The target is a copper chaperone, PCu(A)C, from Acetobacter; proteins of this family bind copper in the bacterial periplasm and help supply it to cytochrome c oxidase.

Target sequence: MKLHAHLGILPALFAGLLVHTPAHAEDRDPGKSIPGQENAQKDIEITNVSMQLVRPAGHVYALYFTLTNKGENAHLVTNVSSASCRTLVGHHSDQESTSGTLSLFTHLSLPANTTLVFPHGGYHLLCLDPDPALKAGQNVTFTFSFLGGSSKDVTVAVDPGKATE

The binder was a nanobody, a single antibody domain that reaches its target mainly through three loops, CDR1 to CDR3. Both chains are numbered sequentially from their first residue.

Starting binder sequence: QVQLVESGGGLVQAGGSLRLSCAASGFTVSKYLMRWYRQAPGKEREWVAAILPGSGDTYYADSVKGRFTISRDNAKNTVYLQMNSLKPEDTAVYYCNVQKGQFSSGKEDYWGQGTQVTVSA

This is the structural model for those sequences.
């Protein structure tokens, strides 16, 4: 046992073993290979969904929600869409809207066993080009699309609302 | 202007390998979600693989996991799909994709013209 270690240390230490171990160091940006993407709709729960008019003059609604990944694999939300909202953009309540802040999201990463909250007073989505007939009490359906091709719908009634963003 | 140009497709026997390239211009590949899709005749386009901006974490459809590898070369602004152990069911046009758009705003998805991969029995 120790005999092989001693022999490996002395000549093999400087011969081939040391050369081969560090010679082609792994990439310093080592991505993980993440499985299970076809099951995102089973792993992801969407809860605490609310929708409110937040800029009456501009007819802008906010969408608040909670995403919980109960699965063992990370997932990506690659789109959120609704027939009632032609444009949905990321926004933070404490920031003035700019083209930069309105385009914060191209995807949402959902790590395994993690809950992400999109609350009043934090990051949320803005519905900027809503159906003109949309009003308080009406139901709006949002489709959350995941990387692997699955999706999940949530339906929320527009709250007449007293919330600020 | 955003452009994506795929190359490296061809005819290969089952069990063979191919490497697809997606040369990008008009944006930096490491800053965006880059994806491969494929479309077989008479079927809908399906997702194959993705690589995250920054971290480089990779995601695969279950049908290709362990056989295909997505990677990128930031110096060449190019994304690759290494395809090993090819099967006849892998026969399709393969498309590179980048998503630069916001949610629901109409896709700011950009697609290449595709490269044909044909796997013979």
């Amino acid at each position: 046992m120790k005999l092989h270690a001693h022999l490996g240390i002395l000549p093999a230490l400087f011969a081939g073993l040391l050369v081969h171990t560090p010679a082609h160091a792994e990439d310093r940006d080592p991505g993980k290979s993440i499985p299970g993407q076809e099951n995102a709709q089973k792993d992801i729960e969407i809860t605490n969904v609310s929708m409110q008019l937040v800029r009456p003059a501009g007819h802008v609604y906010a969408l608040y929600f909670t995403l919980t990944n109960k699965g063992e694999n990370a997932h990506l939300v690659t789109n959120v869409s609704s027939a009632s909202c032609r444009t949905l953009v990321g926004h933070h309540s404490d920031q003035e809207s700019t083209s930069g802040t309105l385009s914060l999201f191209t995807h949402l990463s959902l790590p395994a066993n993690t809950t992400l909250v999109f609350p009043h007073g934090g990051y949320h989505l803005l519905c900027l080009d809503p159906d003109p007939a949309l009003k308080a009490g009406q139901n709006v359906t949002f489709t959350f699309s995941f990387l692997g091709g699955s999706s999940k719908d949530v339906t929320v009634a527009v709250d007449p609302g007293k919330a600020t963003e | 202007q955003v452009q994506l140009v795929e190359s490296g497709g061809g005819l290969v026997q089952a069990g063979g390998s191919l490497r697809l390239s997606c040369a990008a211009s008009g944006f930096t590949v490491s800053k965006y979600l880059m994806r491969w899709y494929r479309q077989a005749p008479g079927k809908e386009r399906e997702w194959v693989a993705a690589i995250l901006p920054g971290s480089g974490d990779t995601y695969y459809a279950d049908s290709v996991k362990g056989r295909f590898t997505i990677s990128r070369d930031n110096a060449k602004n190019t994304v690759y799909l290494q395809m090993n152990s090819l099967k006849p069911e892998d026969t399709a046009v393969y498309y590179c994709n980048v998503q630069k758009g916001q949610f629901s705003s109409g896709k700011e998805d950009y697609w290449g013209q595709g490269t044909q991969v044909t796997v013979s029995a």

The site combined an N-terminal stretch of the target (Pro30 to Glu38), a strand from Leu76 to Ser81, a loop containing Phe105, Thr106 and His107, and a patch at Leu147 and Gly148. It was largely greasy, with exposed strand backbone and a few charges. In the starting model, binder CDR1 and CDR2 covered Ile34, Leu76 and Leu147, while CDR3 ran along the strand and placed Phe103 near target Phe105 and His107. No laboratory measurements lie behind this account: the structures and the binding outcomes are all computer predictions.

### Variant 1: positions 59 and 104

Seemingly, the predicted affinity of the p.Tyr59Met + p.Ser104Leu variant was about the same as that of the current lead, here the starting design, which was kept. In CDR2, Met59 touched the same target residues as Tyr59 had: Ile34, Gln37, Leu76 and Leu147. In CDR3, Ser104 had made backbone hydrogen bonds to Asn79 and Val80; Leu104 lost them but packed against Asn79, Val80 and Leu88. The added greasy contact probably offset the lost bonds.

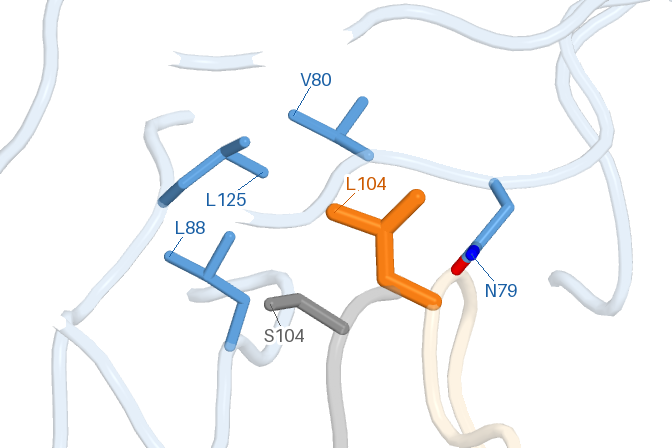
Close-up of p.Ser104Leu, with the old side chain in gray, the new one in orange and target residues Asn79, Val80, Leu88 and Leu125 in blue. Here and below, any dashes link polar atoms that lie close in one sampled model; some don't hold up in repeat predictions, and the text doesn't count them.

### Variant 2: positions 33 and 99

The expected effect of p.Leu33Gln + p.Gln99Ile on affinity was strongly detrimental, and the current lead stayed in place. Leu33, in CDR1, had packed against target Leu76, while Gln99, in CDR3, only grazed Thr78 and Thr106. The variant gave no reliable model, so its new contacts cannot be read. A polar glutamine probably suited greasy Leu76 poorly, but the two edits were not separated.

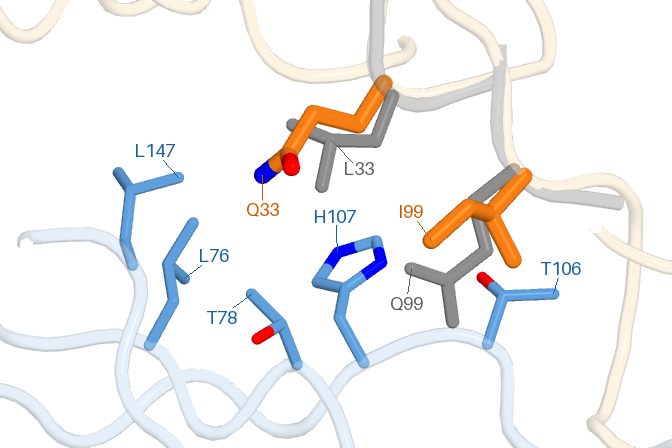
p.Leu33Gln and p.Gln99Ile laid onto the earlier design's pose, near target Leu76, Thr78, Thr106, His107 and Leu147.

### Variant 3: position 101

The p.Gly101Leu form of the binder was predicted to grip the target far less tightly, so the current lead was unchanged. Gly101 sat in CDR3 with only slight contact to target Phe105 and Thr106. With leucine there, no dependable pose emerged. The likeliest reason is size: a bulky side chain was added where there had been none.

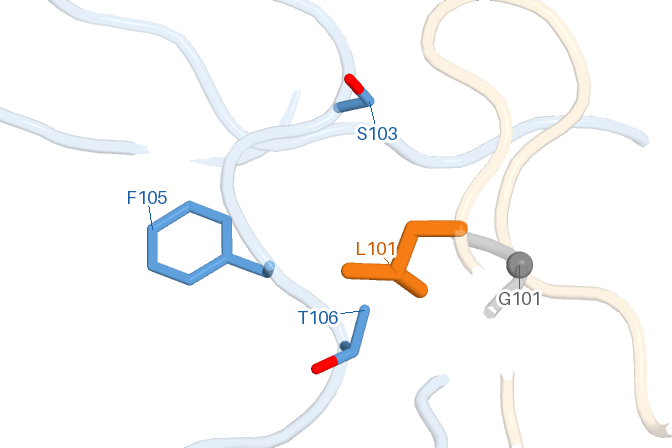
p.Gly101Leu laid onto the earlier design's pose, with target Ser103, Phe105 and Thr106.

### Variant 4: position 100

The p.Lys100Leu variant was predicted to bind the target more avidly than the current lead, and it took over that role. Neither Lys100 nor Leu100, in CDR3, held a lasting contact with the target. The one recorded change was nearby, where binder Gln102 now packed against target Thr87. That is a thin explanation for the gain, and the contacts offer no better one.

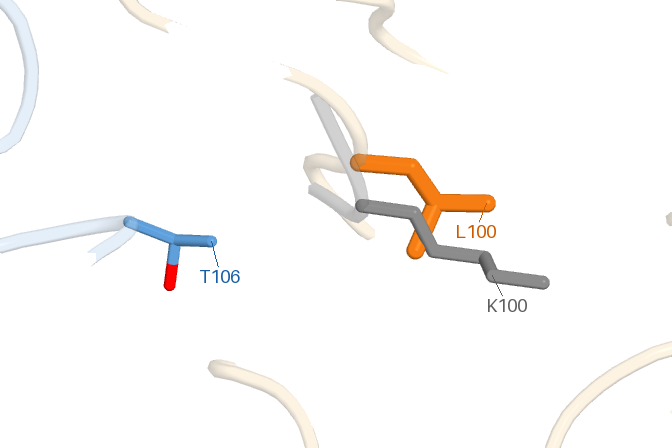
Close-up of p.Lys100Leu near target Thr106.

### Variant 5: positions 103 and 104

On this prediction, p.Phe103Thr + p.Ser104Ile would make binding much weaker; the current lead was retained. Phe103 had packed against a broad set of target residues, including Asn79, Val80, Thr106, His107 and Leu108. Its neighbor Ser104 had bonded through its backbone to Asn79 and Val80, and through its side chain to the backbone of Ser82 and Cys85. The variant had no trustworthy pose. Threonine is probably too small to replace phenylalanine's contacts, though isoleucine may share the blame.

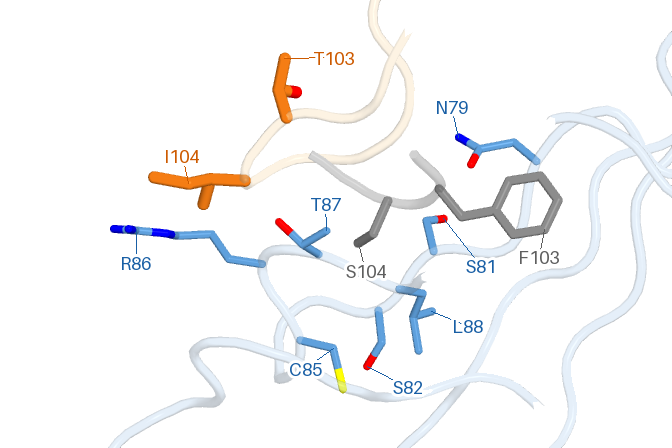
p.Phe103Thr and p.Ser104Ile laid onto the earlier design's pose, with target Asn79, Ser81, Ser82, Cys85, Arg86, Thr87 and Leu88.

### Variant 6: positions 35 and 57

Seemingly, the predicted affinity of the p.Arg35Gly + p.Asp57Asn variant was lower than that of the current lead, which was kept. In CDR1, Arg35 had packed against target Leu147; Gly35 made no lasting contact. In CDR2, the Asp57 side chain had hydrogen-bonded to the backbone of Lys32 and packed against Ile34, and Asn57 held neither. Losing a negative charge beside a lysine may have contributed, but the pair cannot be untangled.

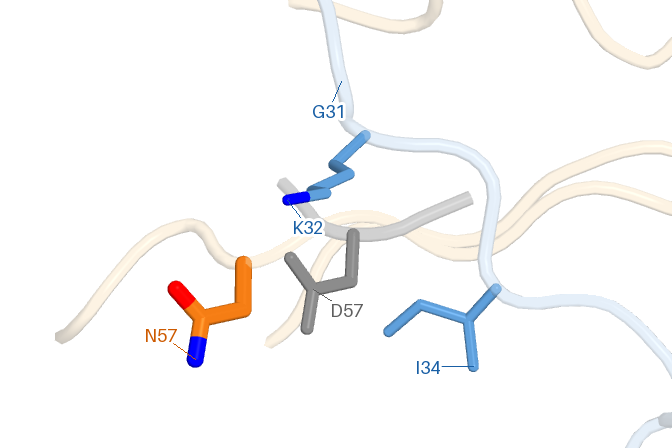
Close-up of p.Asp57Asn with target Gly31, Lys32 and Ile34.

### Variant 7: positions 59 and 104

The expected effect of p.Tyr59Glu + p.Ser104Tyr on affinity was severely detrimental, and the current lead stood. Tyr59 had packed against target Ile34, Gln37 and Leu147, while Ser104 lay along the strand at Asn79 and Val80. No pose could be relied on for the variant. A charged glutamate was probably a poor match for Ile34 and Leu147; the much larger Tyr104 may also have done harm.

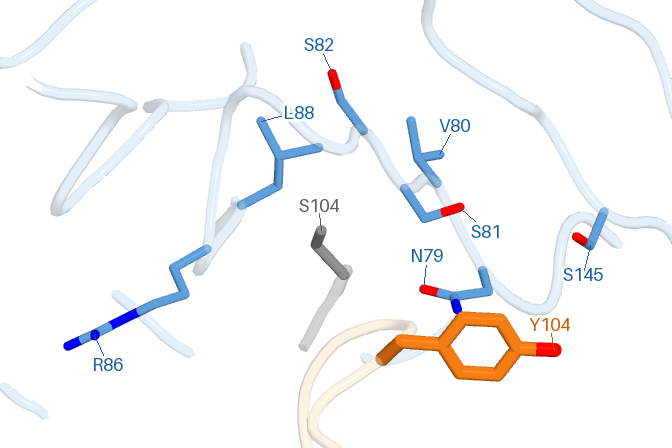
p.Ser104Tyr laid onto the earlier design's pose, with target Asn79, Val80, Ser81, Ser82, Arg86, Leu88 and Ser145.

### Variant 8: positions 59 and 103

The p.Tyr59Gln + p.Phe103Met form of the binder was predicted to grip the target far less tightly, leaving the current lead as it was. The edits replaced two aromatic residues, one facing Ile34 and Leu147, the other facing Thr106, His107 and Leu108. The model was too uncertain to show what replaced those contacts. Loss of aromatic surface is a plausible cause, but the variant does not say at which position it mattered more.

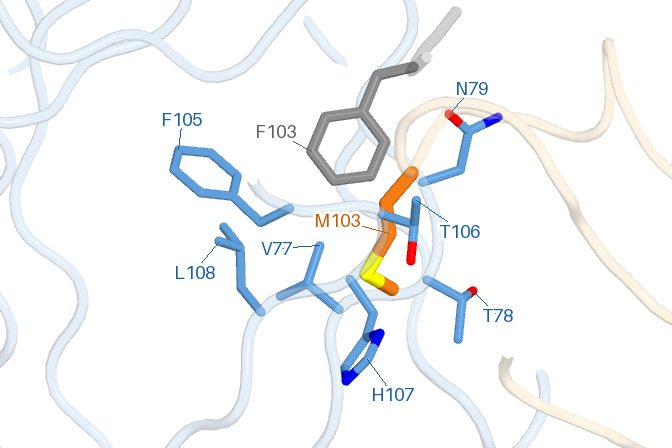
p.Phe103Met laid onto the earlier design's pose, with target Val77, Thr78, Asn79, Phe105, Thr106, His107 and Leu108.

### Variant 9: position 105

The p.Ser105Asp variant was predicted to bind the target far less avidly than the current lead, which was carried on. Ser105, in CDR3, had paired with target Arg86 backbone to backbone. The variant gave no confident placement. By charge alone, an acid near an arginine might have been expected to help, so the contacts leave this result unexplained.

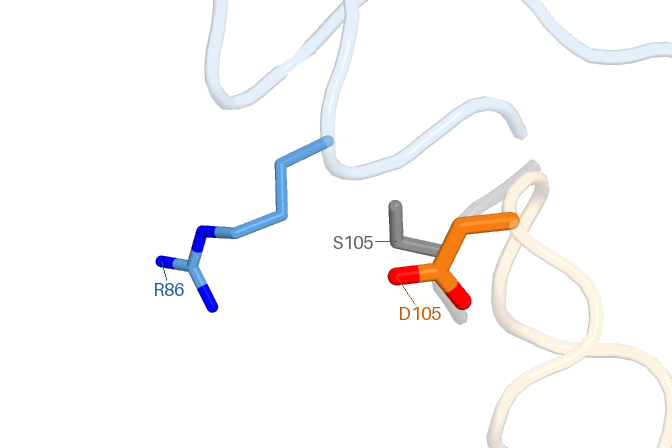
Close-up of p.Ser105Asp with target Arg86.

### Variant 10: positions 56 and 102

On this prediction, p.Gly56Asp + p.Gln102Arg would make binding weaker, and the current lead remained. The binder shifted on the target. Gly56, in CDR2, had only brushed Gly31, and Asp56 gained no firm contact; Arg102 kept Val89 but lost Thr87. Nearby, Thr58 lost its backbone pairing with target Lys32 and Ile34. That loss probably outweighed the few new contacts elsewhere, though either edit could have caused the shift.

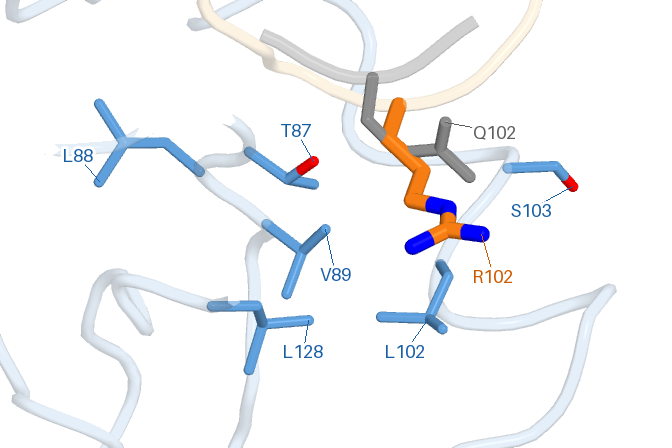
Close-up of p.Gln102Arg with target Thr87, Leu88, Val89, Leu102, Ser103 and Leu128.

### Variant 11: positions 59 and 99

Seemingly, the predicted affinity of the p.Tyr59Phe + p.Gln99Arg variant was higher than that of the current lead, and it became the new one. Phe59 kept the contacts with Ile34, Gln37 and Leu147 and added Leu76. Arg99 hydrogen-bonded to Asn79, where Gln99 had only skimmed Thr78. A less polar ring against a greasy patch and a longer polar side chain by the strand both look favorable, but their shares are unknown.

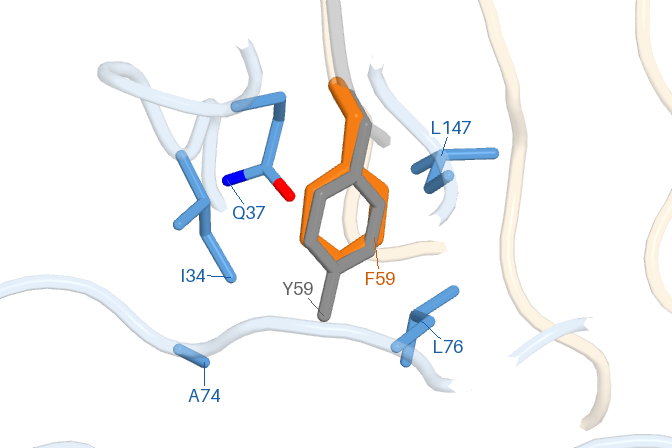
Close-up of p.Tyr59Phe with target Ile34, Gln37, Ala74, Leu76 and Leu147.

### Variant 12: positions 35 and 57

The expected effect of p.Arg35Ser + p.Asp57Ser on affinity was detrimental, so the current lead was kept. Ser35 made only marginal contact with Leu147, where Arg35 had packed. Ser57 likewise only skirted Lys32 and Ile34, without Asp57's hydrogen bond. Serine is smaller than either original residue and uncharged, which probably explains the thinner contacts; the two losses again came together.

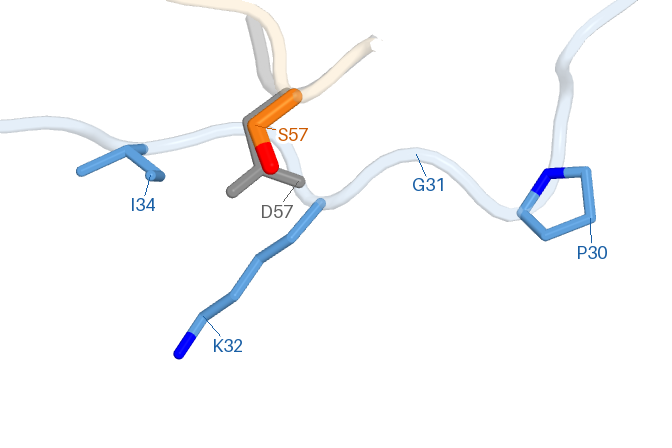
Close-up of p.Asp57Ser with target Pro30, Gly31, Lys32 and Ile34.

### Variant 13: position 56

The p.Gly56Ile form of the binder was predicted to grip the target far less tightly, and the current lead did not change. Gly56 had lain lightly against target Gly31. With isoleucine, the placement became unreliable. Bulk is the probable problem where two glycines met.

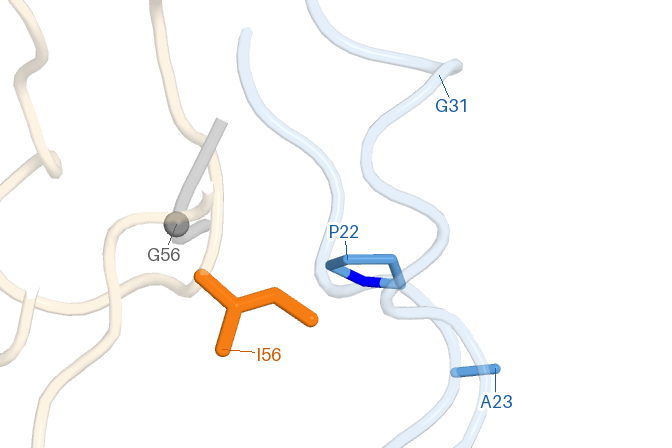
Close-up of p.Gly56Ile with target Pro22, Ala23 and Gly31.

### Variant 14: position 57

The p.Asp57His variant was predicted to bind the target far less avidly than the current lead, which held its place. This edit tested position 57 alone. Asp57 had bonded to the backbone of Lys32 and packed against Ile34; histidine yielded no usable pose. Histidine lacks aspartate's negative charge, a likely disadvantage beside Lys32.

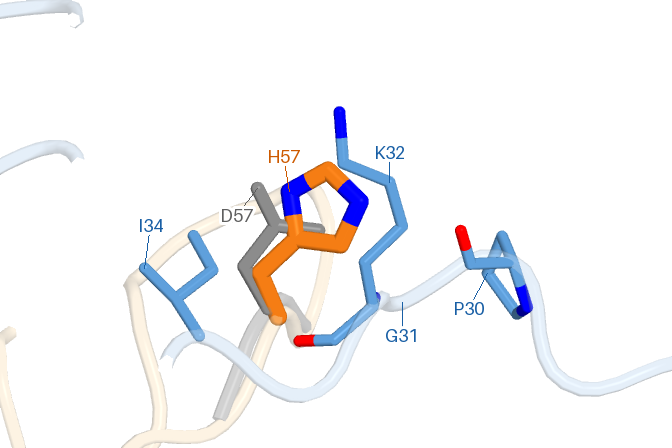
p.Asp57His laid onto the earlier design's pose, with target Pro30, Gly31, Lys32 and Ile34.

### Variant 15: position 104

On this prediction, p.Ser104Arg would make binding much weaker; the current lead was retained. Ser104 had a backbone hydrogen bond to target Asn79. No credible pose was found with arginine. Its long, charged side chain was probably hard to accommodate against this strand.

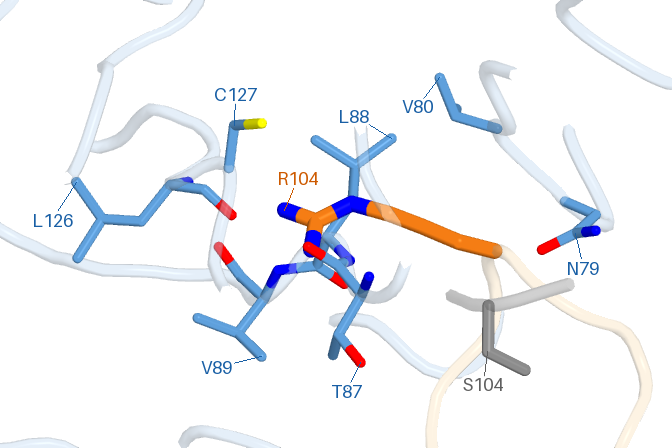
p.Ser104Arg laid onto the earlier design's pose, with target Asn79, Val80, Thr87, Leu88, Val89, Leu126 and Cys127.

### Variant 16: position 99

Seemingly, the predicted affinity of the p.Arg99Lys variant was about the same as that of the current lead, which was kept. Lys99 only grazed Thr78, Asn79 and Thr106, losing Arg99's hydrogen bond to Asn79, and binder Phe103 lost its contacts with Leu88. Since the outcome barely moved, the shared positive charge may matter more than that one bond.

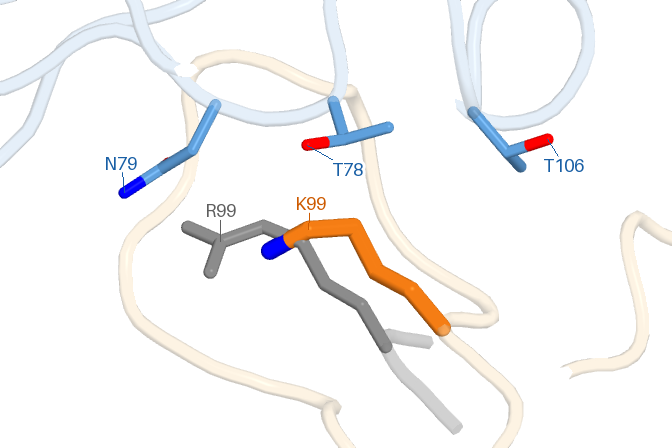
Close-up of p.Arg99Lys with target Thr78, Asn79 and Thr106.

### Variant 17: positions 33 and 59

The expected effect of p.Leu33Ile + p.Phe59Tyr on affinity was strongly detrimental, and the current lead stayed. Ile33 kept His107 but lost Leu76. Tyr59 touched the same four target residues as Phe59, and binder Arg35 lost Leu147. These modest losses do not fully account for so large a drop, nor do they show which edit drove it.

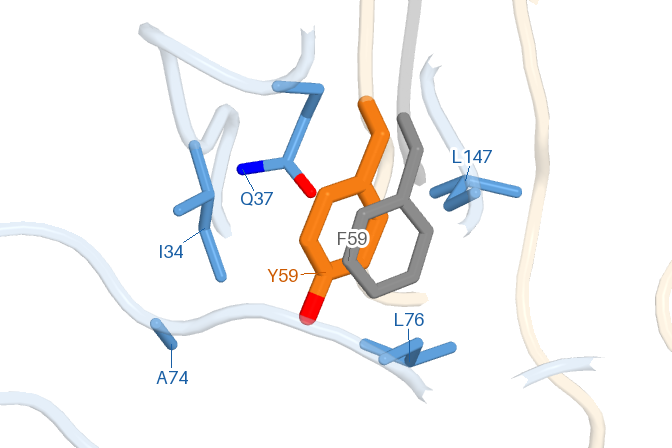
Close-up of p.Phe59Tyr with target Ile34, Gln37, Ala74, Leu76 and Leu147.

### Variant 18: positions 102 and 108

The p.Gln102Gly + p.Glu108Asp form of the binder was predicted to grip the target more tightly, and it became the current lead. Gln102 had packed against target Val89 and Leu102; Gly102 only skimmed Leu88 and Ser103. Position 108 lacked steady contact before and after. Phe103 lost some packing, but the Arg99 side chain gained a hydrogen bond to the backbone of Thr78, which may have helped offset those losses.

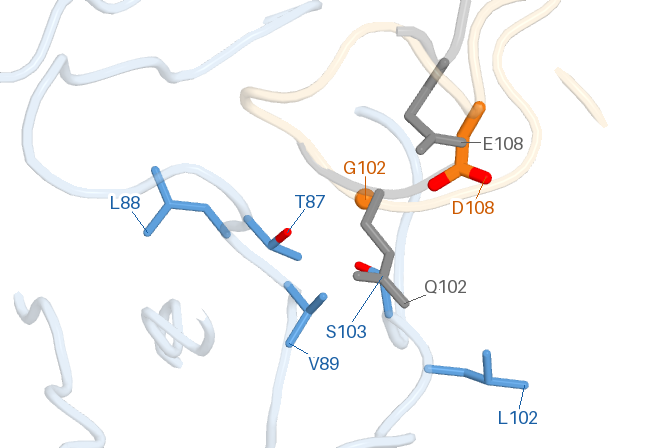
Close-up of p.Gln102Gly and p.Glu108Asp with target Thr87, Leu88, Val89, Leu102 and Ser103.

### The final design

The last variant was the overall best, and its predicted binding was far stronger than that of the starting design. It carried p.Tyr59Phe + p.Gln99Arg + p.Lys100Leu + p.Gln102Gly + p.Glu108Asp.

Final binder sequence: QVQLVESGGGLVQAGGSLRLSCAASGFTVSKYLMRWYRQAPGKEREWVAAILPGSGDTFYADSVKGRFTISRDNAKNTVYLQMNSLKPEDTAVYYCNVRLGGFSSGKDDYWGQGTQVTVSA

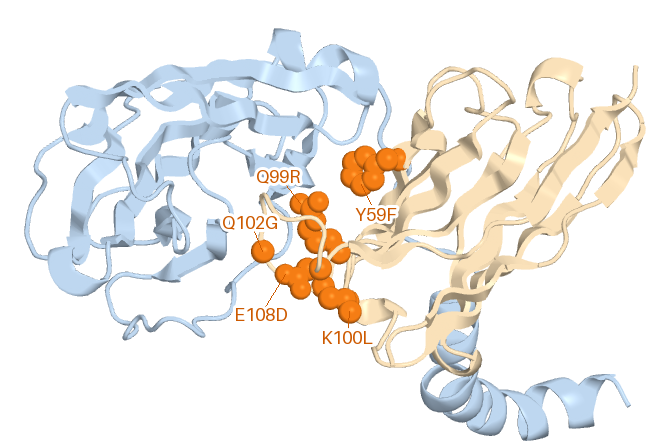
The whole final complex, with the target in pale blue, the binder in pale orange and the side chains that differ from the start as orange spheres.

### What this target wants from a binder

The predictions favored a greasy center. Position 59 faced Ile34, Leu76 and Leu147 and suited a hydrophobic side chain: phenylalanine appeared in an improved design, methionine was tolerated, and glutamate and glutamine appeared only in poor ones. Leucine at 33 and phenylalanine at 103 also looked worth keeping, though every test of them was paired with another edit.

Around that center, position 57 wanted aspartate beside Lys32; histidine alone was costly, and asparagine and serine fared poorly in pairs. Arg35 is best kept too, with less certainty. Position 99 favored a long, positively charged residue near Asn79, either arginine or lysine.

Elsewhere in CDR3, leucine at 100 helped on its own, and glycine at 102 came with a gain. The predictions advised against bulk at Gly56 and Gly101, arginine at 104 and aspartate at 105. Residues 104 and 105 met the target largely through their backbones, so a new side chain there had little to gain and, in most of these tests, much to lose.